The target is a PqqD family protein from Candidatus Methanodesulfokores washburnensis.

Target sequence: MMRVKPKLREDHMQDALYIFDEETGYIFELNSTAALIWDMIKEGLSEEEIFKKLREIFGEDDSKIMSDLDNFIRKLLEYHLITKE

Starting nanobody, numbered sequentially: QVQLVESGGGLVQAGDSLRVSCAGSGFTGRVLYMGWFRQAPGKEREFVASILITGAIIYADSVRGRFTISRDNAESMMYLQMNSLKPEDTAVYYCAAEVSTGGGDLLGGGEIYWGQGTQVTVSS

Co-folded model of the target and the binder:
């Protein structure tokens, strides 16, 4: 189960989402696809459920979708924006 | 190359106002935010205020209503107006900026830069 870090500050500009972590002083820029994944994590979807939804939306190569998703999740973990139990 | 230089710190009495400034130069990319942090003796550095690339202004709860952050777009200057100062506001105040590194992945970010800090001391 993935959970987002509490007390993050979020704001939108055009199609990008900005996430500011006042604890660390880092800000992150998420494109529209990343923002969609971020919202699904906040809703409590598992990585597999997110993959299935991305496949429905984009209809792309499963390998590319899974690779991009896995890399994104790994980075979110690395920056402590999410936790995984 | 990226330089942030704070100024305007000093010794004041409780209830006084003080304005600190941050001059930025040498930015190599988009500035994702500029802001202020502070560190009191024996404590961890804590967030004070920021202006995001979106224009959003964020304040820590402890300073909201007393401090005002602003930016002079023409001069790469950022200011922190501190009113109704308390002894608890005594700290070194650091200017911070995060500059985009242009990652190209789903999660973009940057490198954070810090100034050397300016001392603000509030006596009771």
């Amino acid at each position: 189960m993935m959970r987002v870090k509490p007390k993050l500050r979020e704001d939108h500009m055009q199609d990008a989402l900005y996430i500011f972590d006042e604890e660390t002083g880092y800000i992150f820029e998420l494109n529209s696809t990343a923002a969609l994944i971020w919202d699904m994590i906040k809703e409590g979807l598992s990585e597999e459920e997110i993959f299935k939804k991305l496949r429905e939306i984009f209809g792309e190569d499963d390998s590319k979708i899974m690779s991009d998703l896995d890399n994104f999740i790994r980075k979110l973990l690395e920056y402590h924006l999410i936790t995984k139990e | 190359q990226v330089q942030l230089v704070e100024s305007g710190g000093g010794l004041v009495q409780a209830g006084d106002s003080l304005r600190v400034s941050c001059a930025g130069s040498g930015f190599t990319g988009r500035v994702l935010y500029m802001g202020w942090f502070r560190q009191a003796p024996g404590k961890e550095r804590e967030f004070v205020a920021s202006i995001l690339i979106t224009g959003a202004i964020i304040y820590a709860d402890s300073v909201r209503g007393r401090f005002t952050i602003s930016r002079d777009n023409a001069e790469s200057m950022m200011y922190l107006q501190m009113n109704s100062l308390k002894p608890e506001d005594t700290a070194v105040y650091y200017c911070a900026a995060e500059v985009s590194t242009g990652g190209g992945d789903l999660l973009g970010g940057g490198e954070i830069y810090w100034g050397q800090g300016t001392q603000v001391t509030v006596s009771s």

All structures here were generated computationally, and the binding effects were predicted from them rather than measured.

## Design 1: L106F+G109V

In the binder's CDR3, Leu106 touched target Thr33, Ala34 and Phe72, while Gly109 grazed target Ile27. For predicted binding, the pair was beneficial, and it became the parent for further replacements.

Phe106 also reached target Ile37 and Asp68 and made a backbone hydrogen bond with Asn31. Val109 met target Tyr26, Phe28 and Tyr79. Binder Asp105 traded its salt bridge to target Lys75 for a backbone hydrogen bond to Asn31. More buried hydrophobic surface probably helped, though neither replacement was tested alone.

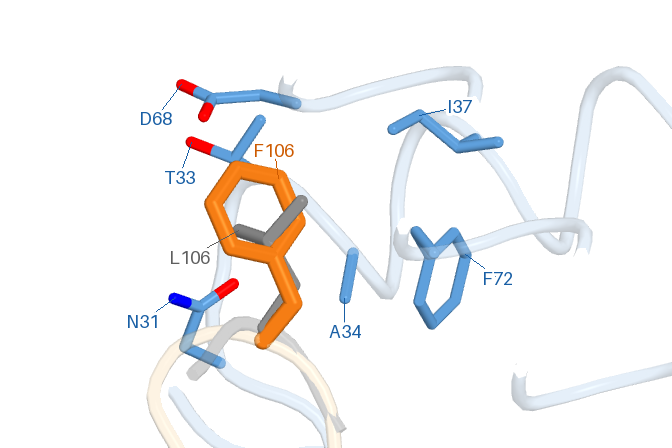
L106F beside target Asn31, Thr33, Ala34 and Phe72, with the old side chain gray, the new one orange and the target blue. Throughout, dashed lines are the polar contacts of just the one model drawn; the discussion ignores those that don't recur across predictions.

## Design 2: L107I

Binder Leu107 sat among target Phe28, Leu30, Phe72, Lys75, Leu76 and Tyr79. The L107I form was predicted to perform better than the parent and was carried forward.

Ile107 kept all these neighbors except Leu76. Its branching may suit this largely hydrophobic pocket, but the contacts do not explain the gain.

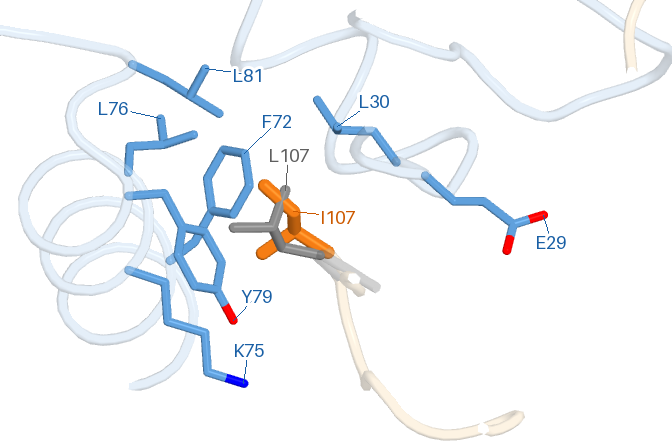
L107I among target Leu30, Phe72, Lys75, Leu76 and Tyr79.

## Design 3: Y33M+T54D

Tyr33 in CDR1 lay against target Phe20, Gly25 and Ile27 and hydrogen-bonded to the Gly25 backbone. Thr54 in CDR2 hydrogen-bonded to target Asp11 and touched Met13 and Tyr18. Much predicted affinity was lost, so the parent stayed.

No reliable binding pose emerged. Methionine lacks tyrosine's ring and hydroxyl, and aspartate could repel target Asp11, so either might be responsible.

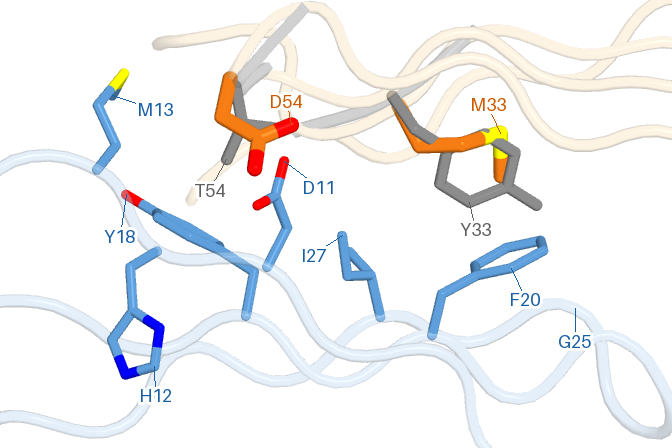
Y33M+T54D laid onto the parent's pose, with target Asp11, Met13, Phe20 and Gly25.

## Design 4: L32I

Binder Leu32, in CDR1, rested on target Ile27. Computationally, the L32I binder bound far less favorably than the parent and was dropped.

Ile32 touched target Tyr18 and Glu29 instead, while binder Leu52 and Ile53 lost target Phe20 and Met13, respectively. Branching close to the backbone may have shifted how both loops sat.

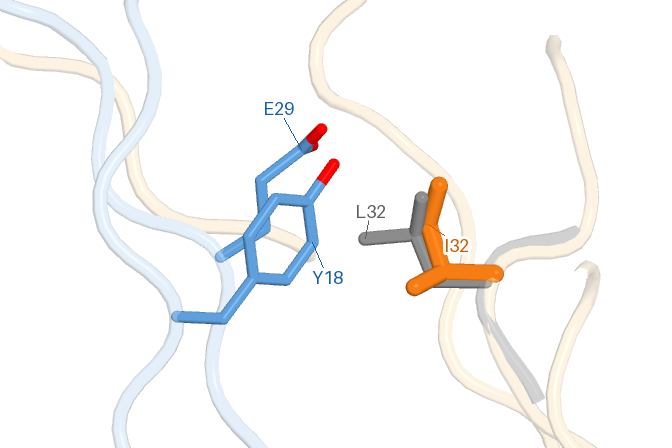
L32I near target Tyr18 and Glu29, with the parent laid onto the new pose.

## Design 5: A56L+G104Y

Ala56 in CDR2 touched target Asp11, and Gly104 in CDR3 had no consistent partner. The replacements were beneficial for modelled binding, and both entered the parent.

Leu56 still touched Asp11, whereas Tyr104 spread over target Glu29, Leu30 and Asn31. Binder Leu32 also reached Glu29. The ring's added packing is a plausible explanation, although its effect was not isolated.

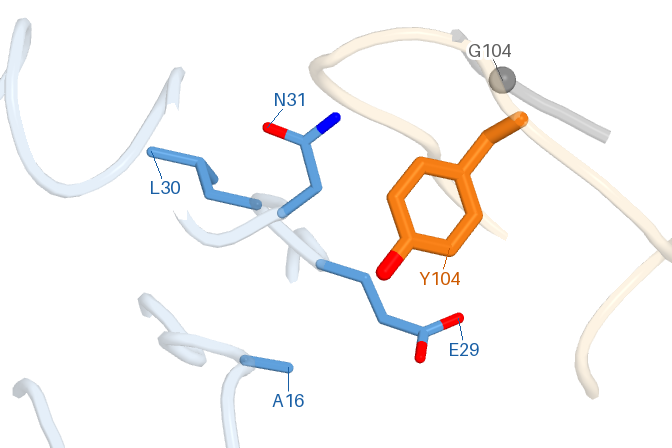
G104Y with target Ala16, Glu29, Leu30 and Asn31.

## Design 6: T54N+S100I

Binder Thr54 contacted target Asp11, Met13 and Tyr18, while Ser100 in CDR3 brushed target Glu29. This form performed far worse than the parent in the prediction and was not kept.

Asn54 retained only Met13, losing the Asp11 hydrogen bond, and Ile100 found no lasting partner. Despite new hydrogen bonds elsewhere, binder Leu32 left target Ile27 and Glu29, and binder Tyr33 left Phe20, suggesting a wider loss of fit.

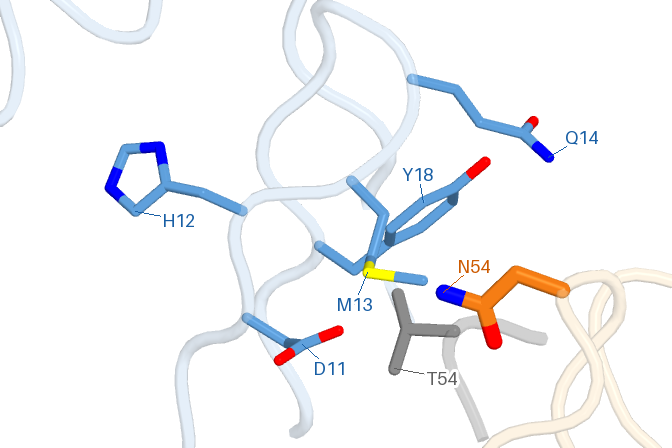
T54N with target Asp11, Met13 and Tyr18.

## Design 7: L52K+Y104T

Leu52 in CDR2 covered target Phe20 and Ile27, and binder Tyr104 lay along target Glu29 to Asn31. Computed affinity fell sharply, leaving the parent in place.

The complex could not be modelled with confidence. A charge on a hydrophobic patch and the removal of a ring are both possible causes.

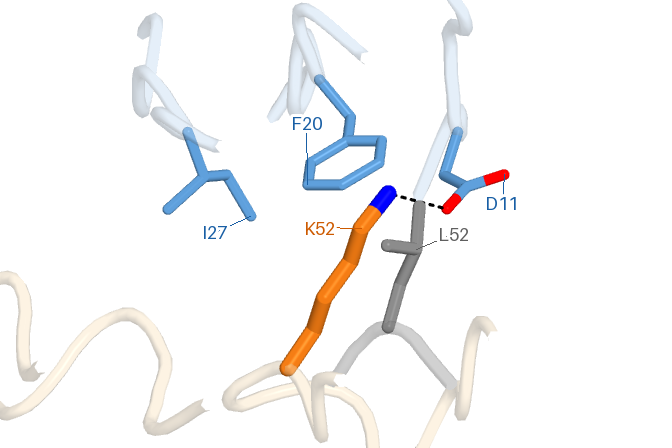
L52K with target Asp11, Phe20 and Ile27.

## Design 8: F106G+I107L

Binder Phe106 rested on target Thr33, Ala34, Asp68 and Phe72, with Ile107 in the adjoining pocket. Computationally, this binder bound less favorably than the parent and was set aside.

Gly106 kept only the backbone hydrogen bond to target Asn31, and Leu107 regained target Leu76. Losing the ring probably hurt, but this design also undid the favorable L107I.

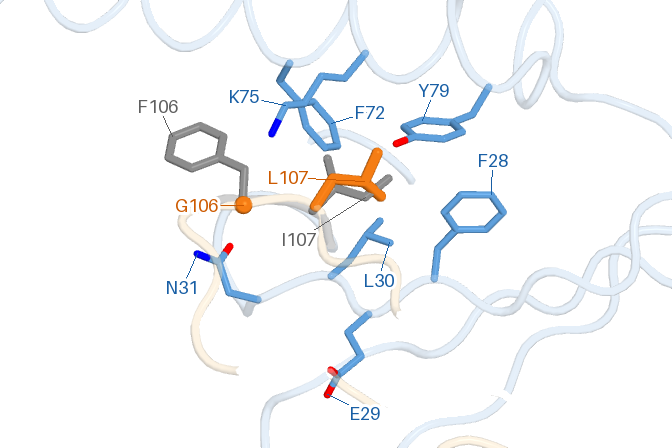
F106G+I107L with target Phe28, Leu30, Asn31 and Phe72.

## Design 9: S50A+L56G

In CDR2, Ser50 touched target Phe20 and Leu56 touched target Asp11. For predicted binding, the pair was inconsequential, and the parent was retained.

Both contacts faded, and binder Leu52 lost Phe20, while binder Tyr59 gained a backbone hydrogen bond with target Arg9. Either these side chains contributed little or the new bond compensated.

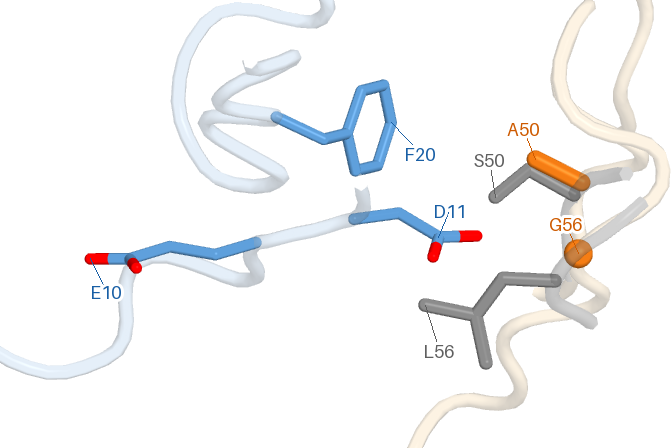
S50A+L56G with target Glu10, Asp11 and Phe20.

## Design 10: F106R+G110K

Binder Phe106 packed against the target's helices, while Gly110 in CDR3 skimmed target Tyr26 and Ile27. The new form was predicted to perform far worse than the parent and was discarded.

Lys110 reached target Tyr26, Ile27, Phe28 and Tyr79, but Arg106 made no stable contact and binder Tyr104 lost target Leu30. CDR3 probably rearranged at the expense of existing packing.

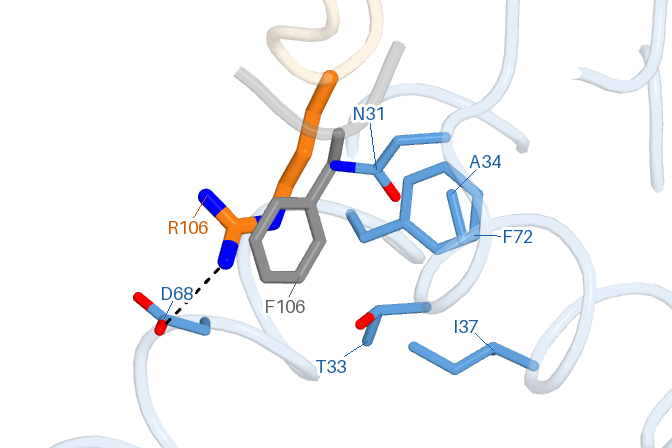
F106R with target Thr33, Ala34, Asp68 and Phe72.

## Design 11: Y33A+F106L

Binder Tyr33 covered target Phe20, Gly25 and Ile27, and binder Phe106 spanned target Thr33, Ala34, Asp68 and Phe72. As a result of these replacements, predicted affinity was lost, and neither was kept.

Ala33 only grazed Ile27, with no hydrogen bond to Gly25, and Leu106 no longer reached Asp68. Reduced packing at both sites probably outweighed the contacts gained elsewhere.

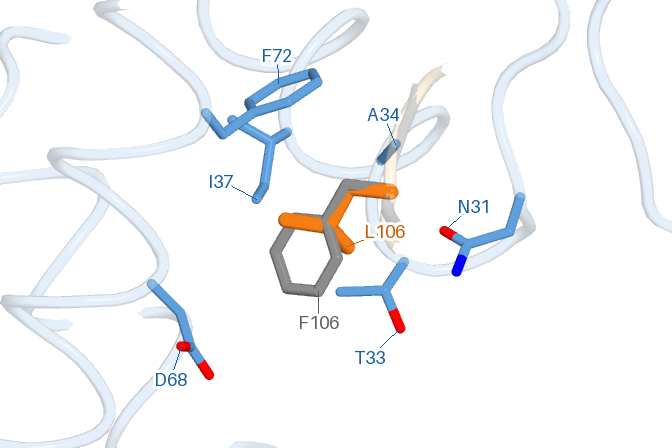
F106L with target Thr33, Ala34, Asp68 and Phe72.

## Design 12: Y33S+F106G

The same binder rings were replaced, Tyr33 on the target's strands and Phe106 on its helices. Computationally, the result bound much less favorably than the parent, which stayed.

Ser33 hardly reached target Ile27, and Gly106 held only its backbone hydrogen bond to target Asn31. The steeper loss than in design 11 fits leucine preserving packing that glycine cannot, though position 33 also differed.

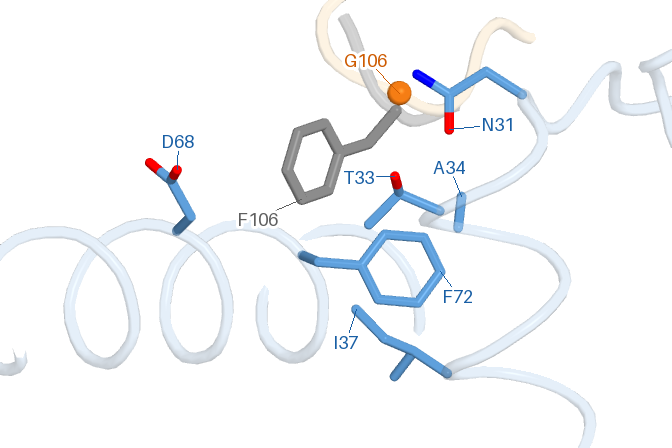
F106G with target Asn31, Thr33, Ala34 and Phe72.

## Design 13: L32T+I112L

Binder Leu32 touched target Ile27 and Glu29, and Ile112 in CDR3 touched target Gly25 and Tyr26. The pair was very harmful to predicted binding and was dropped.

Leu112 kept the same partners, but Thr32 only brushed Ile27, and binder Tyr104 lost target Leu30. Together with L32I, this suggests that position 32 tolerates beta-branching poorly, although I112L may have contributed.

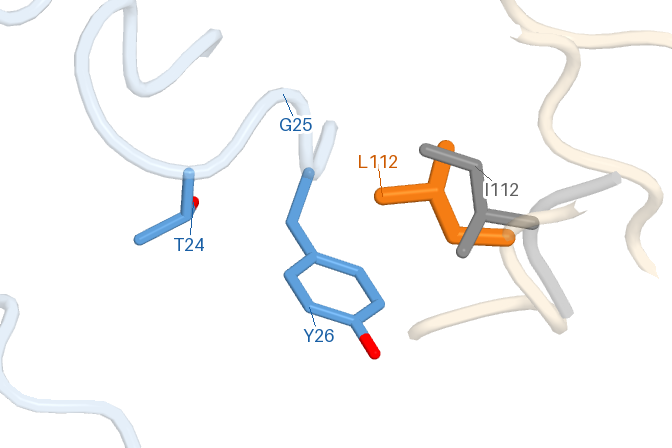
I112L with target Thr24, Gly25 and Tyr26.

## Design 14: F106R

Binder Phe106, which touched target Thr33, Ala34, Asp68 and Phe72, was replaced alone. The F106R form performed worse than the parent in the prediction and was not adopted.

Arg106 formed a salt bridge with Asp68 and kept Phe72 and the backbone bond to target Asn31, but lost Thr33 and Ala34. The charge pair apparently could not repay the ring's packing. The larger loss in design 10 suggests G110K added harm there.

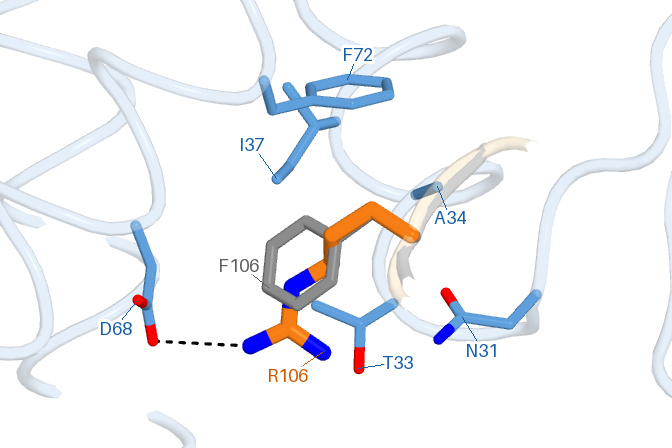
F106R with target Asn31, Thr33, Asp68 and Phe72.

## Design 15: Y33R

Binder Tyr33 packed against target Phe20 and Ile27 and hydrogen-bonded to Gly25. With Y33R, a great deal of predicted affinity was lost, and the parent stood.

No dependable pose was found. A flexible, charged side chain is probably a poor substitute for a ring on this hydrophobic patch.

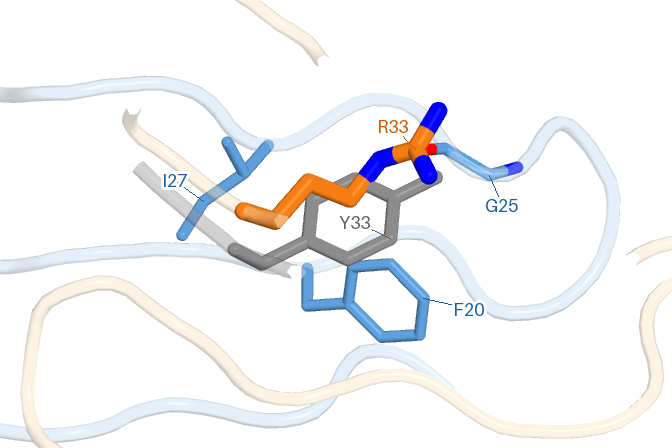
Y33R with target Phe20, Gly25 and Ile27.

## Design 16: I58L

Ile58 in CDR2 lay against target Arg9 and Phe20. Computationally, the I58L binder bound comparably to the parent and did not replace it.

Leu58 touched the same residues, so the exact branching seems to matter little here.

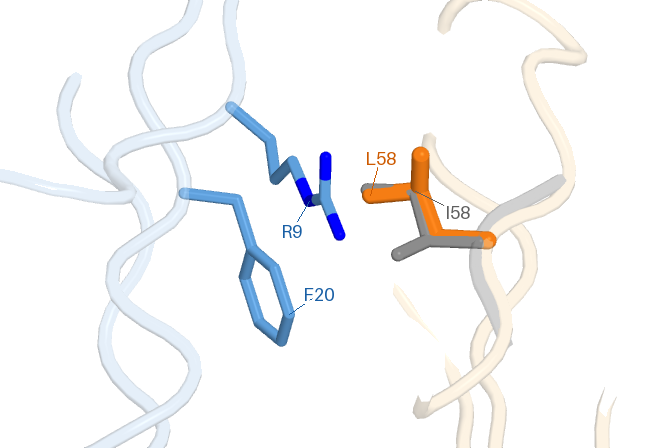
I58L with target Arg9 and Phe20.

## Design 17: L52I+I53F

In CDR2, Leu52 touched target Phe20 and Ile27, and Ile53 touched target Met13 and Tyr18. For modelled binding, the pair was strongly harmful and was not kept.

Ile52 lost Phe20 and Phe53 lost Met13. Binder Ser50 and Thr54 also stopped packing against target Phe20 and Asp11, respectively. Both replacements were hydrophobic, so shape was the likely problem.

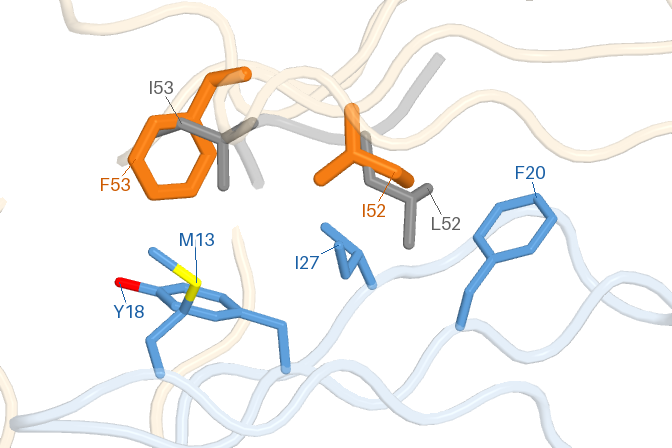
L52I+I53F with target Met13, Tyr18, Phe20 and Ile27.

## What the predictions favor

The best overall was design 5, carrying A56L+G104Y+L106F+L107I+G109V. It was predicted to bind far better than the starting nanobody, with a confidently modelled interface.

Final sequence: QVQLVESGGGLVQAGDSLRVSCAGSGFTGRVLYMGWFRQAPGKEREFVASILITGLIIYADSVRGRFTISRDNAESMMYLQMNSLKPEDTAVYYCAAEVSTGGYDFIGVGEIYWGQGTQVTVSS

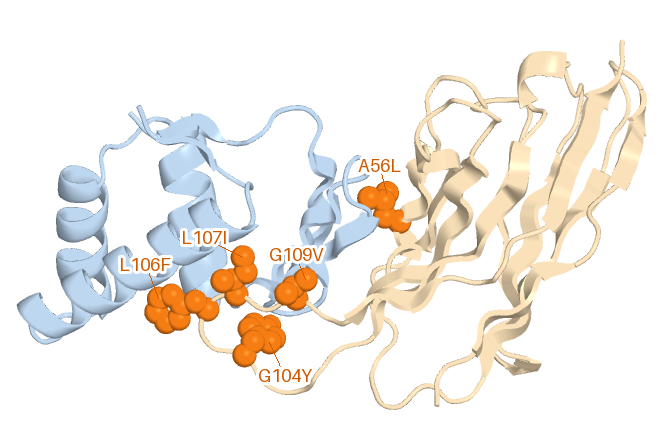
The final complex, with the target pale blue, the binder pale orange and side chains changed from the start as orange spheres.

The predictions favor close hydrophobic packing in two areas. In CDR3, they favor phenylalanine at 106 against target Thr33, Ala34 and Phe72, and isoleucine at 107 in the pocket lined by target Phe28, Leu30 and Tyr79. Binder Tyr104 and Val109 extend this surface, though each arrived with another replacement. On the target's strands, they favor binder Tyr33 and leucines at 32 and 52 around target Phe20 and Ile27, with binder Ile53 on Met13 and binder Thr54 hydrogen-bonded to Asp11.

Binder positions 50, 56 and 58 tolerated the replacements tried. The predictions argue against shrinking or charging the rings at 33 and 106, even to gain a salt bridge, and against beta-branching at 32. Less directly, the paired replacements also count against charges at 52, 54 and 110 and against reshaping 52 and 53.